Shaping a nanobody against a Rhodococcus STAS domain protein

The target is a STAS domain-containing protein from an unclassified Rhodococcus, and the binder is a nanobody. All structures and binding changes here are computed predictions, not measurements.

Target sequence: MTSHTPSTDQLPISFTIDAPVTGSPTLTVHGDVDLVTAFEFETALRHRLAVSALVLDLGGVEFFSSAGVTAIENALAESPHAIDSVIAPSMRVRRTLGVLELDRLVPITVGE

Starting nanobody: EVQLVESGGGLVQAGGSLRLSCVASGIDISYRMMAWYRQPPGNERDWVATIRLKKLFYADSVKGRFTVSRDNAKNTLYLQMNSLEPEDTATYYCWDYRSRIWGQGTLVTVSS

Computed backbone of the complex, before any changes:
């Protein structure tokens, strides 16, 4: 599906960062990751990966498309920092990540 | 234990070609996101090229001249470098994103 303007149901995407005393910060994604939001998602990833490794928390994401996996690949491709793990408690999201073999790139967990 | 061993570096005239190899052990590179970086003398490491599955990524400075590829049967990553220029002089390193392992590097010197 090509990106176009008729989607009046575009959901906002937003991010929180939790930087512990030790270890990698966690970037938490709020909202869906699709063709409309993927650029903003990729931009957030690039910004954070320029500084350090991170944990990517998709616990608040209901829909994560192949555009989201492409955004992760694009952000990592030239970055000297890695994503330590992806937290994906939703089975629907894990299925998309698995079909696109992202679990070969980064560990995928469900959290606690 | 994961090991990456680069080879194929050497002295080459400007305009020439070289093919670098990175032989992996301890991992199966078929599904890994892997990259070539280079470190020019007295400078920091610069990203060169990345491969994941069938996706290829290149730094602008090498696009059209360098090709990254792999041979899954030999568990080997390649960098074909054509139309070499003196500014390509560097130690070239192979990188596996998941294990965060670098190879030892192979020196490429391009004379004018």
């Amino acid at each position: 599906m090509t990106s176009h303007t008729p989607s009046t149901d575009q959901l906002p995407i937003s991010f929180t960062i939790d930087a512990p005393v030790t270890g990698s910060p966690t970037l938490t994604v709020h909202g869906d990751v699709d063709l409309v939001t993927a650029f903003e998602f990729e931009t957030a990833l690039r910004h954070r990966l320029a500084v350090s490794a991170l944990v990517l928390d998709l616990g608040g994401v209901e829909f994560f498309s192949s555009a989201g996996v492409t955004a992760i690949e694009n952000a990592l491709a030239e970055s000297p920092h890695a994503i330590d793990s992806v937290i994906a408690p939703s089975m629907r999201v894990r299925r998309t990540l698995g079909v696109l073999e992202l679990d070969r790139l980064v560990p995928i967990t469900v959290g606690e | 234990e994961v090991q990456l061993v680069e080879s194929g570096g050497g002295l080459v005239q400007a305009g020439g070609s070289l093919r670098l190899s990175c032989v992996a052990s301890g991992i199966d590179i078929s599904y890994r996101m892997m990259a070539w970086y280079r470190q020019p003398p007295g400078n920091e490491r610069d990203w060169v090229a990345t491969i994941r599955l069938k996706k290829l990524f290149y730094a602008d400075s090498v696009k059209g001249r360098f090709t990254v590829s792999r041979d899954n049967a030999k568990n080997t990553l390649y960098l074909q470098m054509n139309s070499l220029e003196p500014e390509d002089t560097a130690t070239y390193y192979c990188w596996d994103y998941r294990s965060r392992i670098w190879g030892q590097g192979t020196l490429v010197t391009v004379s004018s």

Residues are numbered sequentially along each chain, not by an antibody scheme. The nanobody sits against the target helix carrying Glu73, Asn74, Leu76 and Ala77. Its Met33, Trp47, Thr50, Phe57 and Tyr97 gather around that helix, while its Arg52 and Lys55 form salt bridges with target Glu73. Nearby, binder Tyr31 rests on target Glu101 and Arg104, and binder Arg100 pairs with target Asp84.

Each step makes one swap in the current lead, the best design so far, and is compared with it.

Q: What happens when binder Thr50, in CDR2, goes to Gly?

A: Predicted affinity decreases sharply. Threonine lies against target Ala77 and hydrogen-bonds to its backbone. Glycine has no side chain for either job, which may be why the model cannot place the variant reliably.

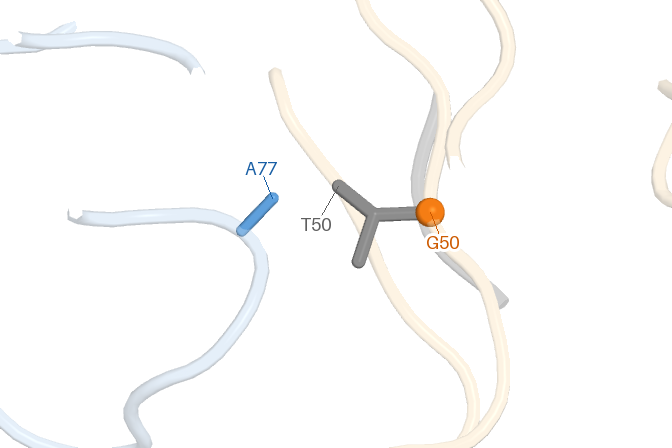
Thr50 to Gly beside target Ala77, with the old side chain in gray, the new residue in orange and the target in blue. These views use one predicted model apiece and draw its polar contacts as dashes; a bond that most other predictions lack is treated as absent in the text.

Q: And binder Tyr97 to Gly, in CDR3?

A: This ranks far lower. Tyrosine touches target Leu76 and hydrogen-bonds to the backbone of Leu76 and Ala77. Without it no dependable binding position emerges, suggesting that it anchors the loop at the helix end.

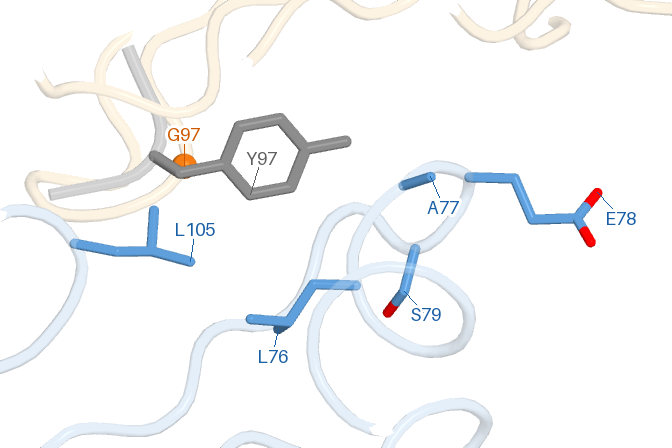
Tyr97 to Gly, with target Leu76, Ala77 and Ser79.

Q: How does binder Met33 to Trp fare in CDR1?

A: The modelled interaction gets much weaker. Methionine nestles among target Glu73, Leu76, Ala77 and Leu105. The variant's placement is uncertain, plausibly because a rigid double ring cannot follow the contours that a flexible chain does.

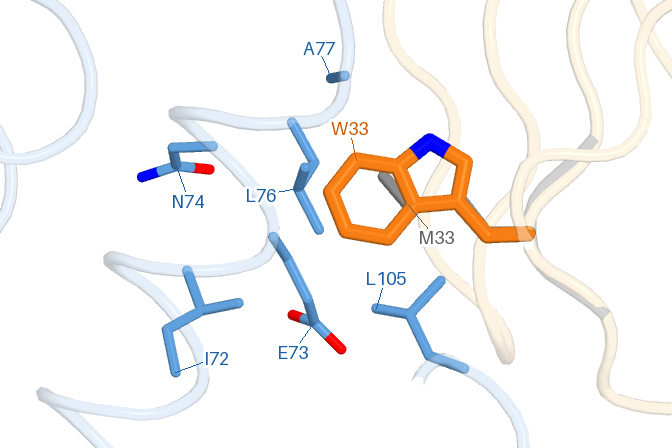
Met33 to Trp, overlaid near target Glu73, Leu76, Ala77 and Leu105.

Q: What about binder Phe57 to Trp, in CDR2?

A: Predicted affinity increases. Phenylalanine rests on target Asn74 and Ala77. Tryptophan keeps Ala77, reaches Glu73 and hydrogen-bonds to Asn74. A broader ring with an NH donor seems to suit this partly polar stretch of helix. This variant becomes the current lead.

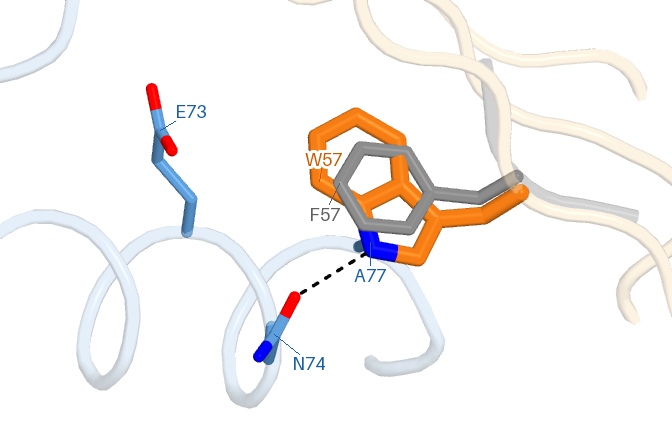
Phe57 to Trp, with target Glu73, Asn74 and Ala77.

Q: What does binder Lys55 to Arg do, also in CDR2?

A: The ranking is about the same. Both residues form a salt bridge with target Glu73, and arginine adds a hydrogen bond to Asn74 without evident benefit. Their shared positive charge may be what counts. Lys55 stays.

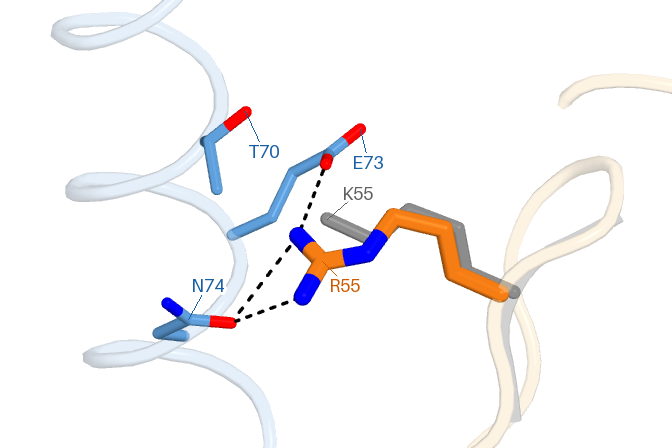
Lys55 to Arg, with target Thr70, Glu73 and Asn74.

Q: How does binder Met33 to Phe compare?

A: It is predicted to impair binding. Phenylalanine touches the same target residues as methionine, and binder Tyr97 even gains contact with target Ser79. The contacts do not explain the loss, though a stiff ring may fit less comfortably.

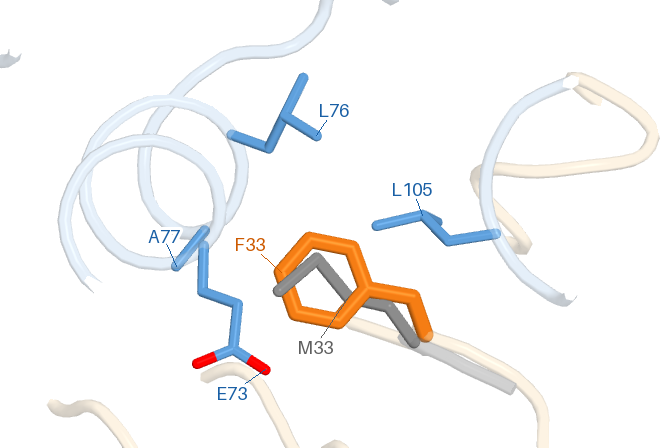
Met33 to Phe, with target Glu73, Leu76, Ala77 and Leu105.

Q: What follows from binder Tyr31 to Phe, in CDR1?

A: Predicted affinity is essentially unchanged. Either ring lies against target Glu101 and Arg104, so the hydroxyl appears dispensable. The current lead keeps Tyr31.

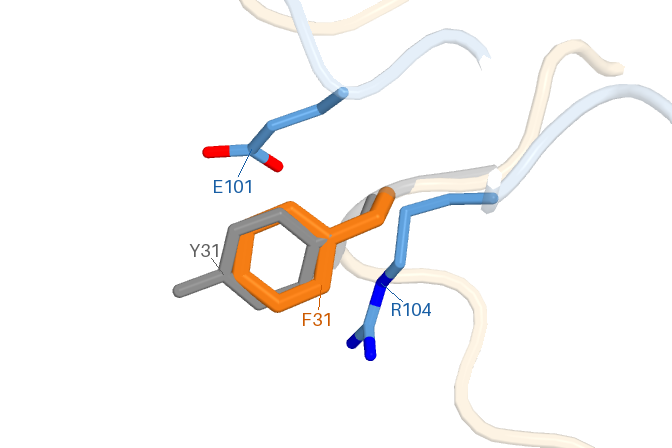
Tyr31 to Phe, with target Glu101 and Arg104.

Q: And binder Arg100 to Asn, in CDR3?

A: The modelled interaction gets weaker. Arginine lies along target Ala82 and Asp84, forming a salt bridge with the latter. Short, neutral asparagine holds no lasting contact, and a new one between binder Trp95 and target Pro80 evidently fails to compensate.

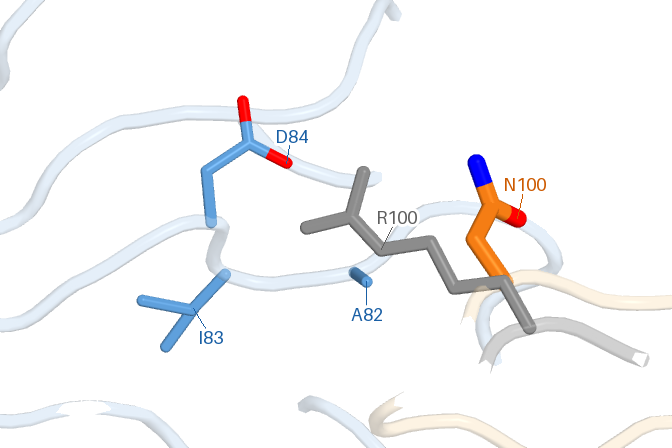
Arg100 to Asn, with target Ala82, Ile83 and Asp84.

Q: What comes of binder Arg52 to Tyr, in CDR2?

A: The swap is predicted to improve binding. Arginine has a salt bridge with target Glu73 and hydrogen bonds to the backbone of target Leu100 and Glu101. Tyrosine gives these up and sits against Glu73 and Leu105, while binder Tyr97 gains contact with target Ser79.

Covering the hydrophobic leucine may be worth more than the lost polar bonds, especially with binder Lys55 still pairing with Glu73. The current lead now carries Tyr52 and Trp57.

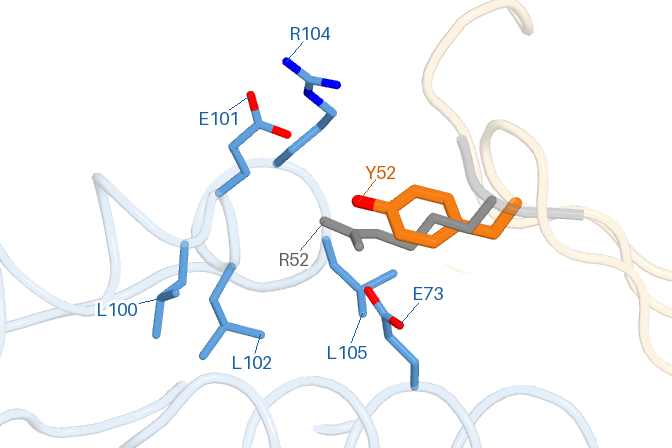
Arg52 to Tyr, with target Glu73, Leu100, Glu101 and Leu105.

Q: What about binder Arg32 to Tyr, in CDR1?

A: It ranks lower. Neither residue keeps in touch with the target, so the contacts offer no explanation.

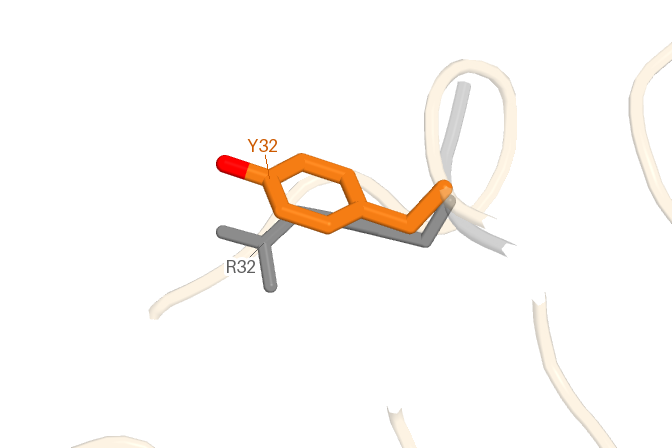
Arg32 to Tyr, with no target residue near enough to draw.

Q: How does binder Tyr97 to Pro turn out?

A: Predicted affinity decreases steeply. In the current lead, tyrosine contacts target Leu76, Ala77 and Ser79 and hydrogen-bonds to the backbone of each. Proline keeps none of this. The nanobody shifts, and its Tyr31, Trp57 and Arg100 lose contact with target Arg104, Glu73 and Ala82 respectively, as though an anchor had been pulled.

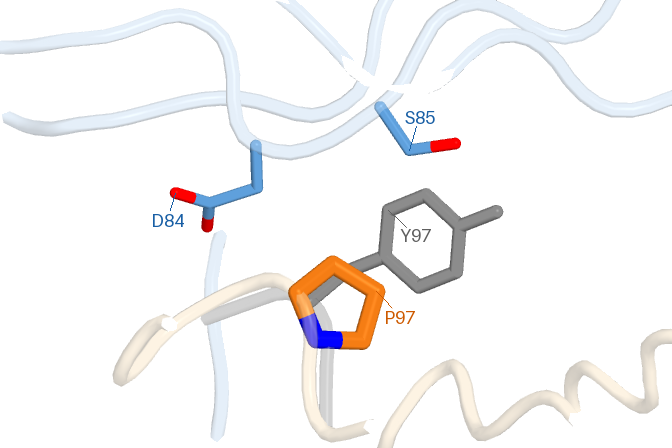
Tyr97 to Pro, overlaid near target Asp84 and Ser85.

Q: What happens with binder Lys54 to Asp, in CDR2?

A: The modelled interaction becomes far weaker. Neither side chain has a stable target contact, yet the nanobody moves and its Tyr97 loses its hydrogen bonds to target Leu76 and Ala77, along with its packing on Ala77. The cause looks indirect: the reversed charge might disturb CDR2 or be repelled by this acidic face of the target.

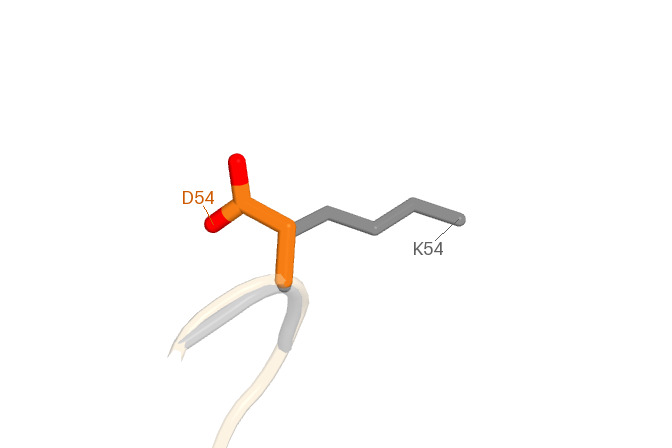
Lys54 to Asp, overlaid, with no target residue in range.

Q: And binder Tyr97 to Asp?

A: This is predicted to impair binding severely, and the model finds no trustworthy arrangement. Aspartate is short and negative, probably a poor partner for the backbone carbonyls at the end of the target helix where tyrosine sits.

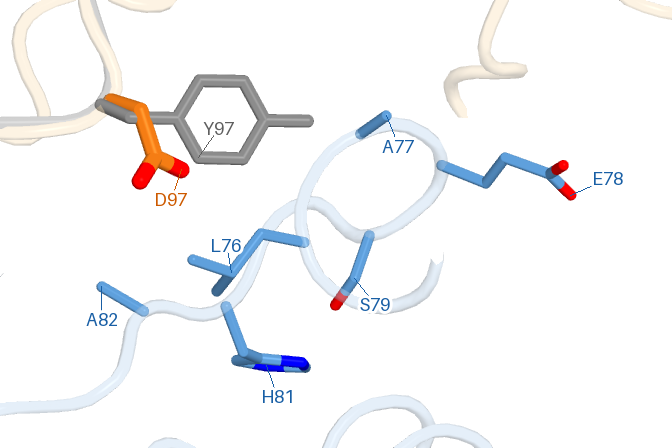
Tyr97 to Asp, overlaid near target Leu76, Ala77 and Ser79.

Q: What does binder Met33 to Lys do?

A: The design ranks much lower and docks differently. In place of methionine's contacts along the helix and with target Leu105, lysine hydrogen-bonds to the backbone of Leu76, Ser79 and His81 and touches Pro80. It is flexible like methionine, but its charge is probably unwelcome in the original, largely hydrophobic spot.

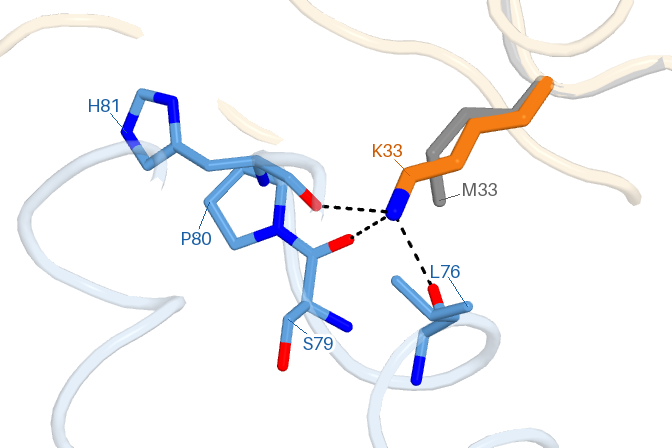
Met33 to Lys, overlaid near target Leu76, Ser79, Pro80 and His81.

Q: How about binder Trp57 to Asn?

A: Predicted affinity decreases greatly, and the docking becomes uncertain. Asparagine can donate a hydrogen bond, as tryptophan does to target Asn74, but has no ring to cover Glu73 and Ala77. Since phenylalanine also supports a complex, aromatic surface seems the main requirement.

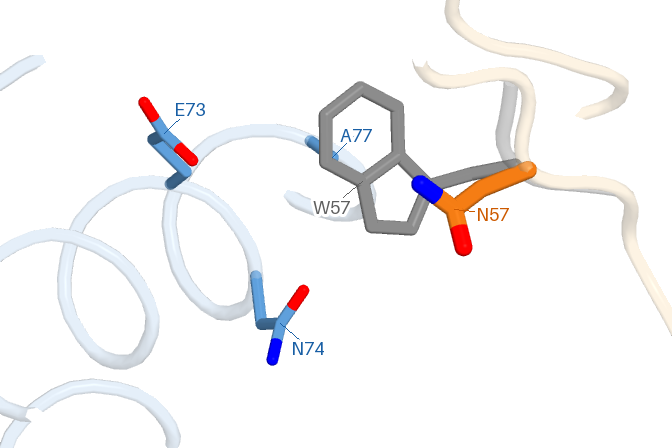
Trp57 to Asn, overlaid near target Glu73, Asn74 and Ala77.

Q: What is the effect of binder Tyr97 to Ala?

A: The modelled interaction weakens. Alanine loses tyrosine's hold on target Leu76, Ala77 and Ser79 and only grazes Ala82, while binder Trp102 picks up target Pro80. The drop is milder than with glycine, proline or aspartate, perhaps because alanine disturbs the loop less.

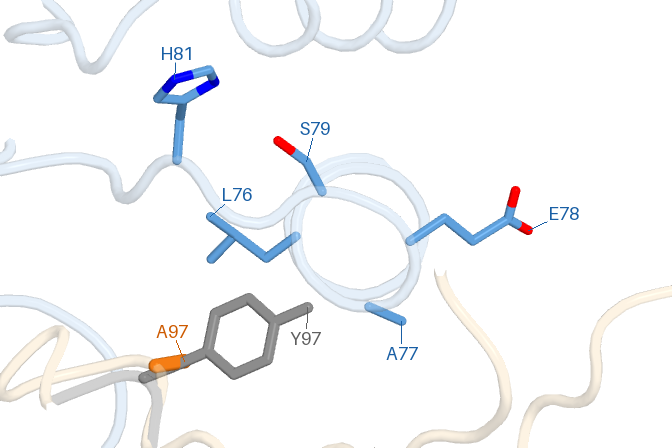
Tyr97 to Ala, with target Leu76, Ala77, Ser79 and His81.

Q: What happens when binder Tyr52 goes to Trp?

A: It ranks far lower, with no reliable placement on the target. Tyrosine fits against target Glu73 and Leu105, and the space there may be too narrow for a double ring.

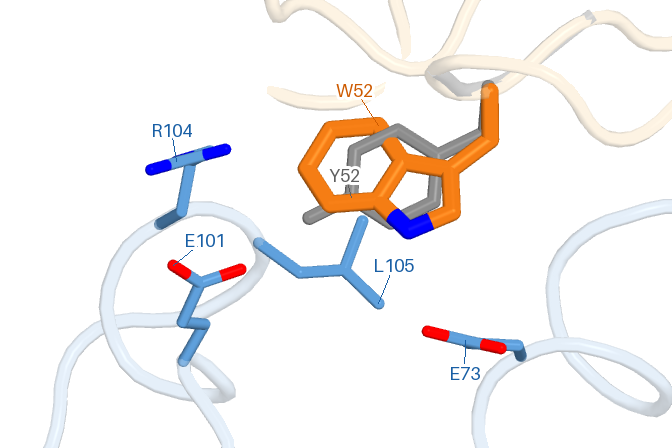
Tyr52 to Trp, overlaid near target Glu73, Arg104 and Leu105.

Q: How does binder Met33 to Trp fare with Tyr52 and Trp57 present?

A: Predicted affinity again decreases sharply. The nanobody docks another way, with tryptophan on target Phe39, Glu42 and Arg46, away from methionine's site. That fits the idea that the original spot cannot take such bulk.

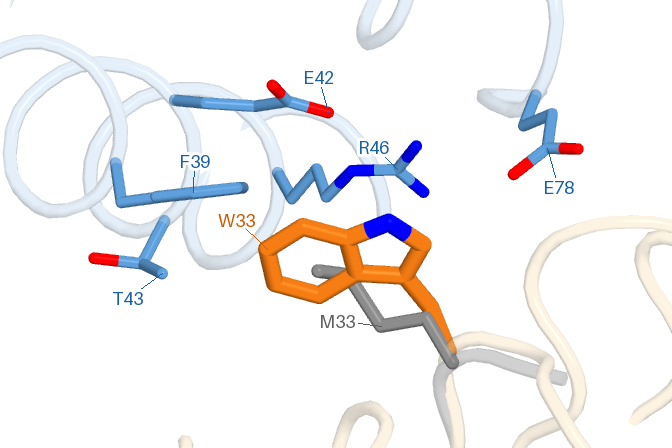
Met33 to Trp, overlaid near target Phe39, Glu42 and Arg46.

Q: And binder Tyr31 to Arg?

A: The swap is predicted to impair binding. Arginine touches target Arg104 just as tyrosine does, but brings two positive charges together. Repulsion is the likely cost, one that neutral tyrosine and phenylalanine avoid.

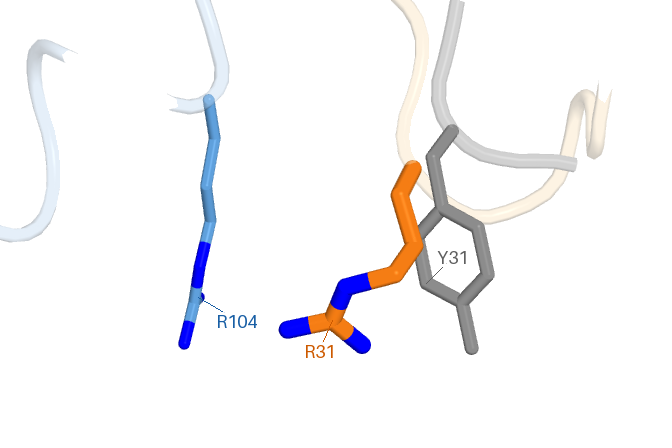
Tyr31 to Arg, with target Arg104.

The best design overall carries two swaps, Phe57 to Trp and Arg52 to Tyr. It ranks far higher than the start, and its interface is predicted with confidence.

Final nanobody: EVQLVESGGGLVQAGGSLRLSCVASGIDISYRMMAWYRQPPGNERDWVATIYLKKLWYADSVKGRFTVSRDNAKNTLYLQMNSLEPEDTATYYCWDYRSRIWGQGTLVTVSS

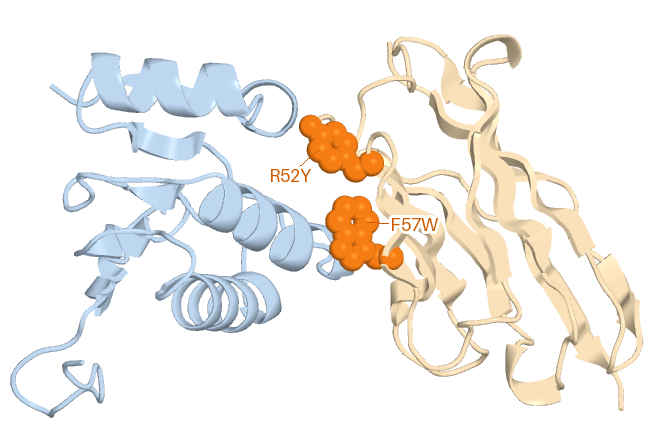
The final complex, with the target in pale blue, the binder in pale orange and the changed side chains as orange spheres.

The predictions favor a binder that wraps the target helix from Glu73 to Ala77 and hydrogen-bonds to the backbone at its end. On the binder, that means Tyr97 against target Leu76, Ala77 and Ser79, Thr50 against Ala77, and slim, uncharged Met33 reaching Leu76 and Leu105. Binder position 57 does best with tryptophan beside target Asn74, and position 52 with tyrosine beside Leu105. Framework Tyr37 and Trp47 add backbone hydrogen bonds, though neither was varied.

Around this core, the model favors lysine or arginine at binder position 55 for target Glu73, arginine at 100 for Asp84, and a neutral ring at 31 for Arg104. It disfavors rings or lysine at 33, tryptophan at 52, small residues at 50, 57 and 97, and positive charge at 31. Binder Arg32 and Lys54 also seem best kept, even though neither holds a direct contact.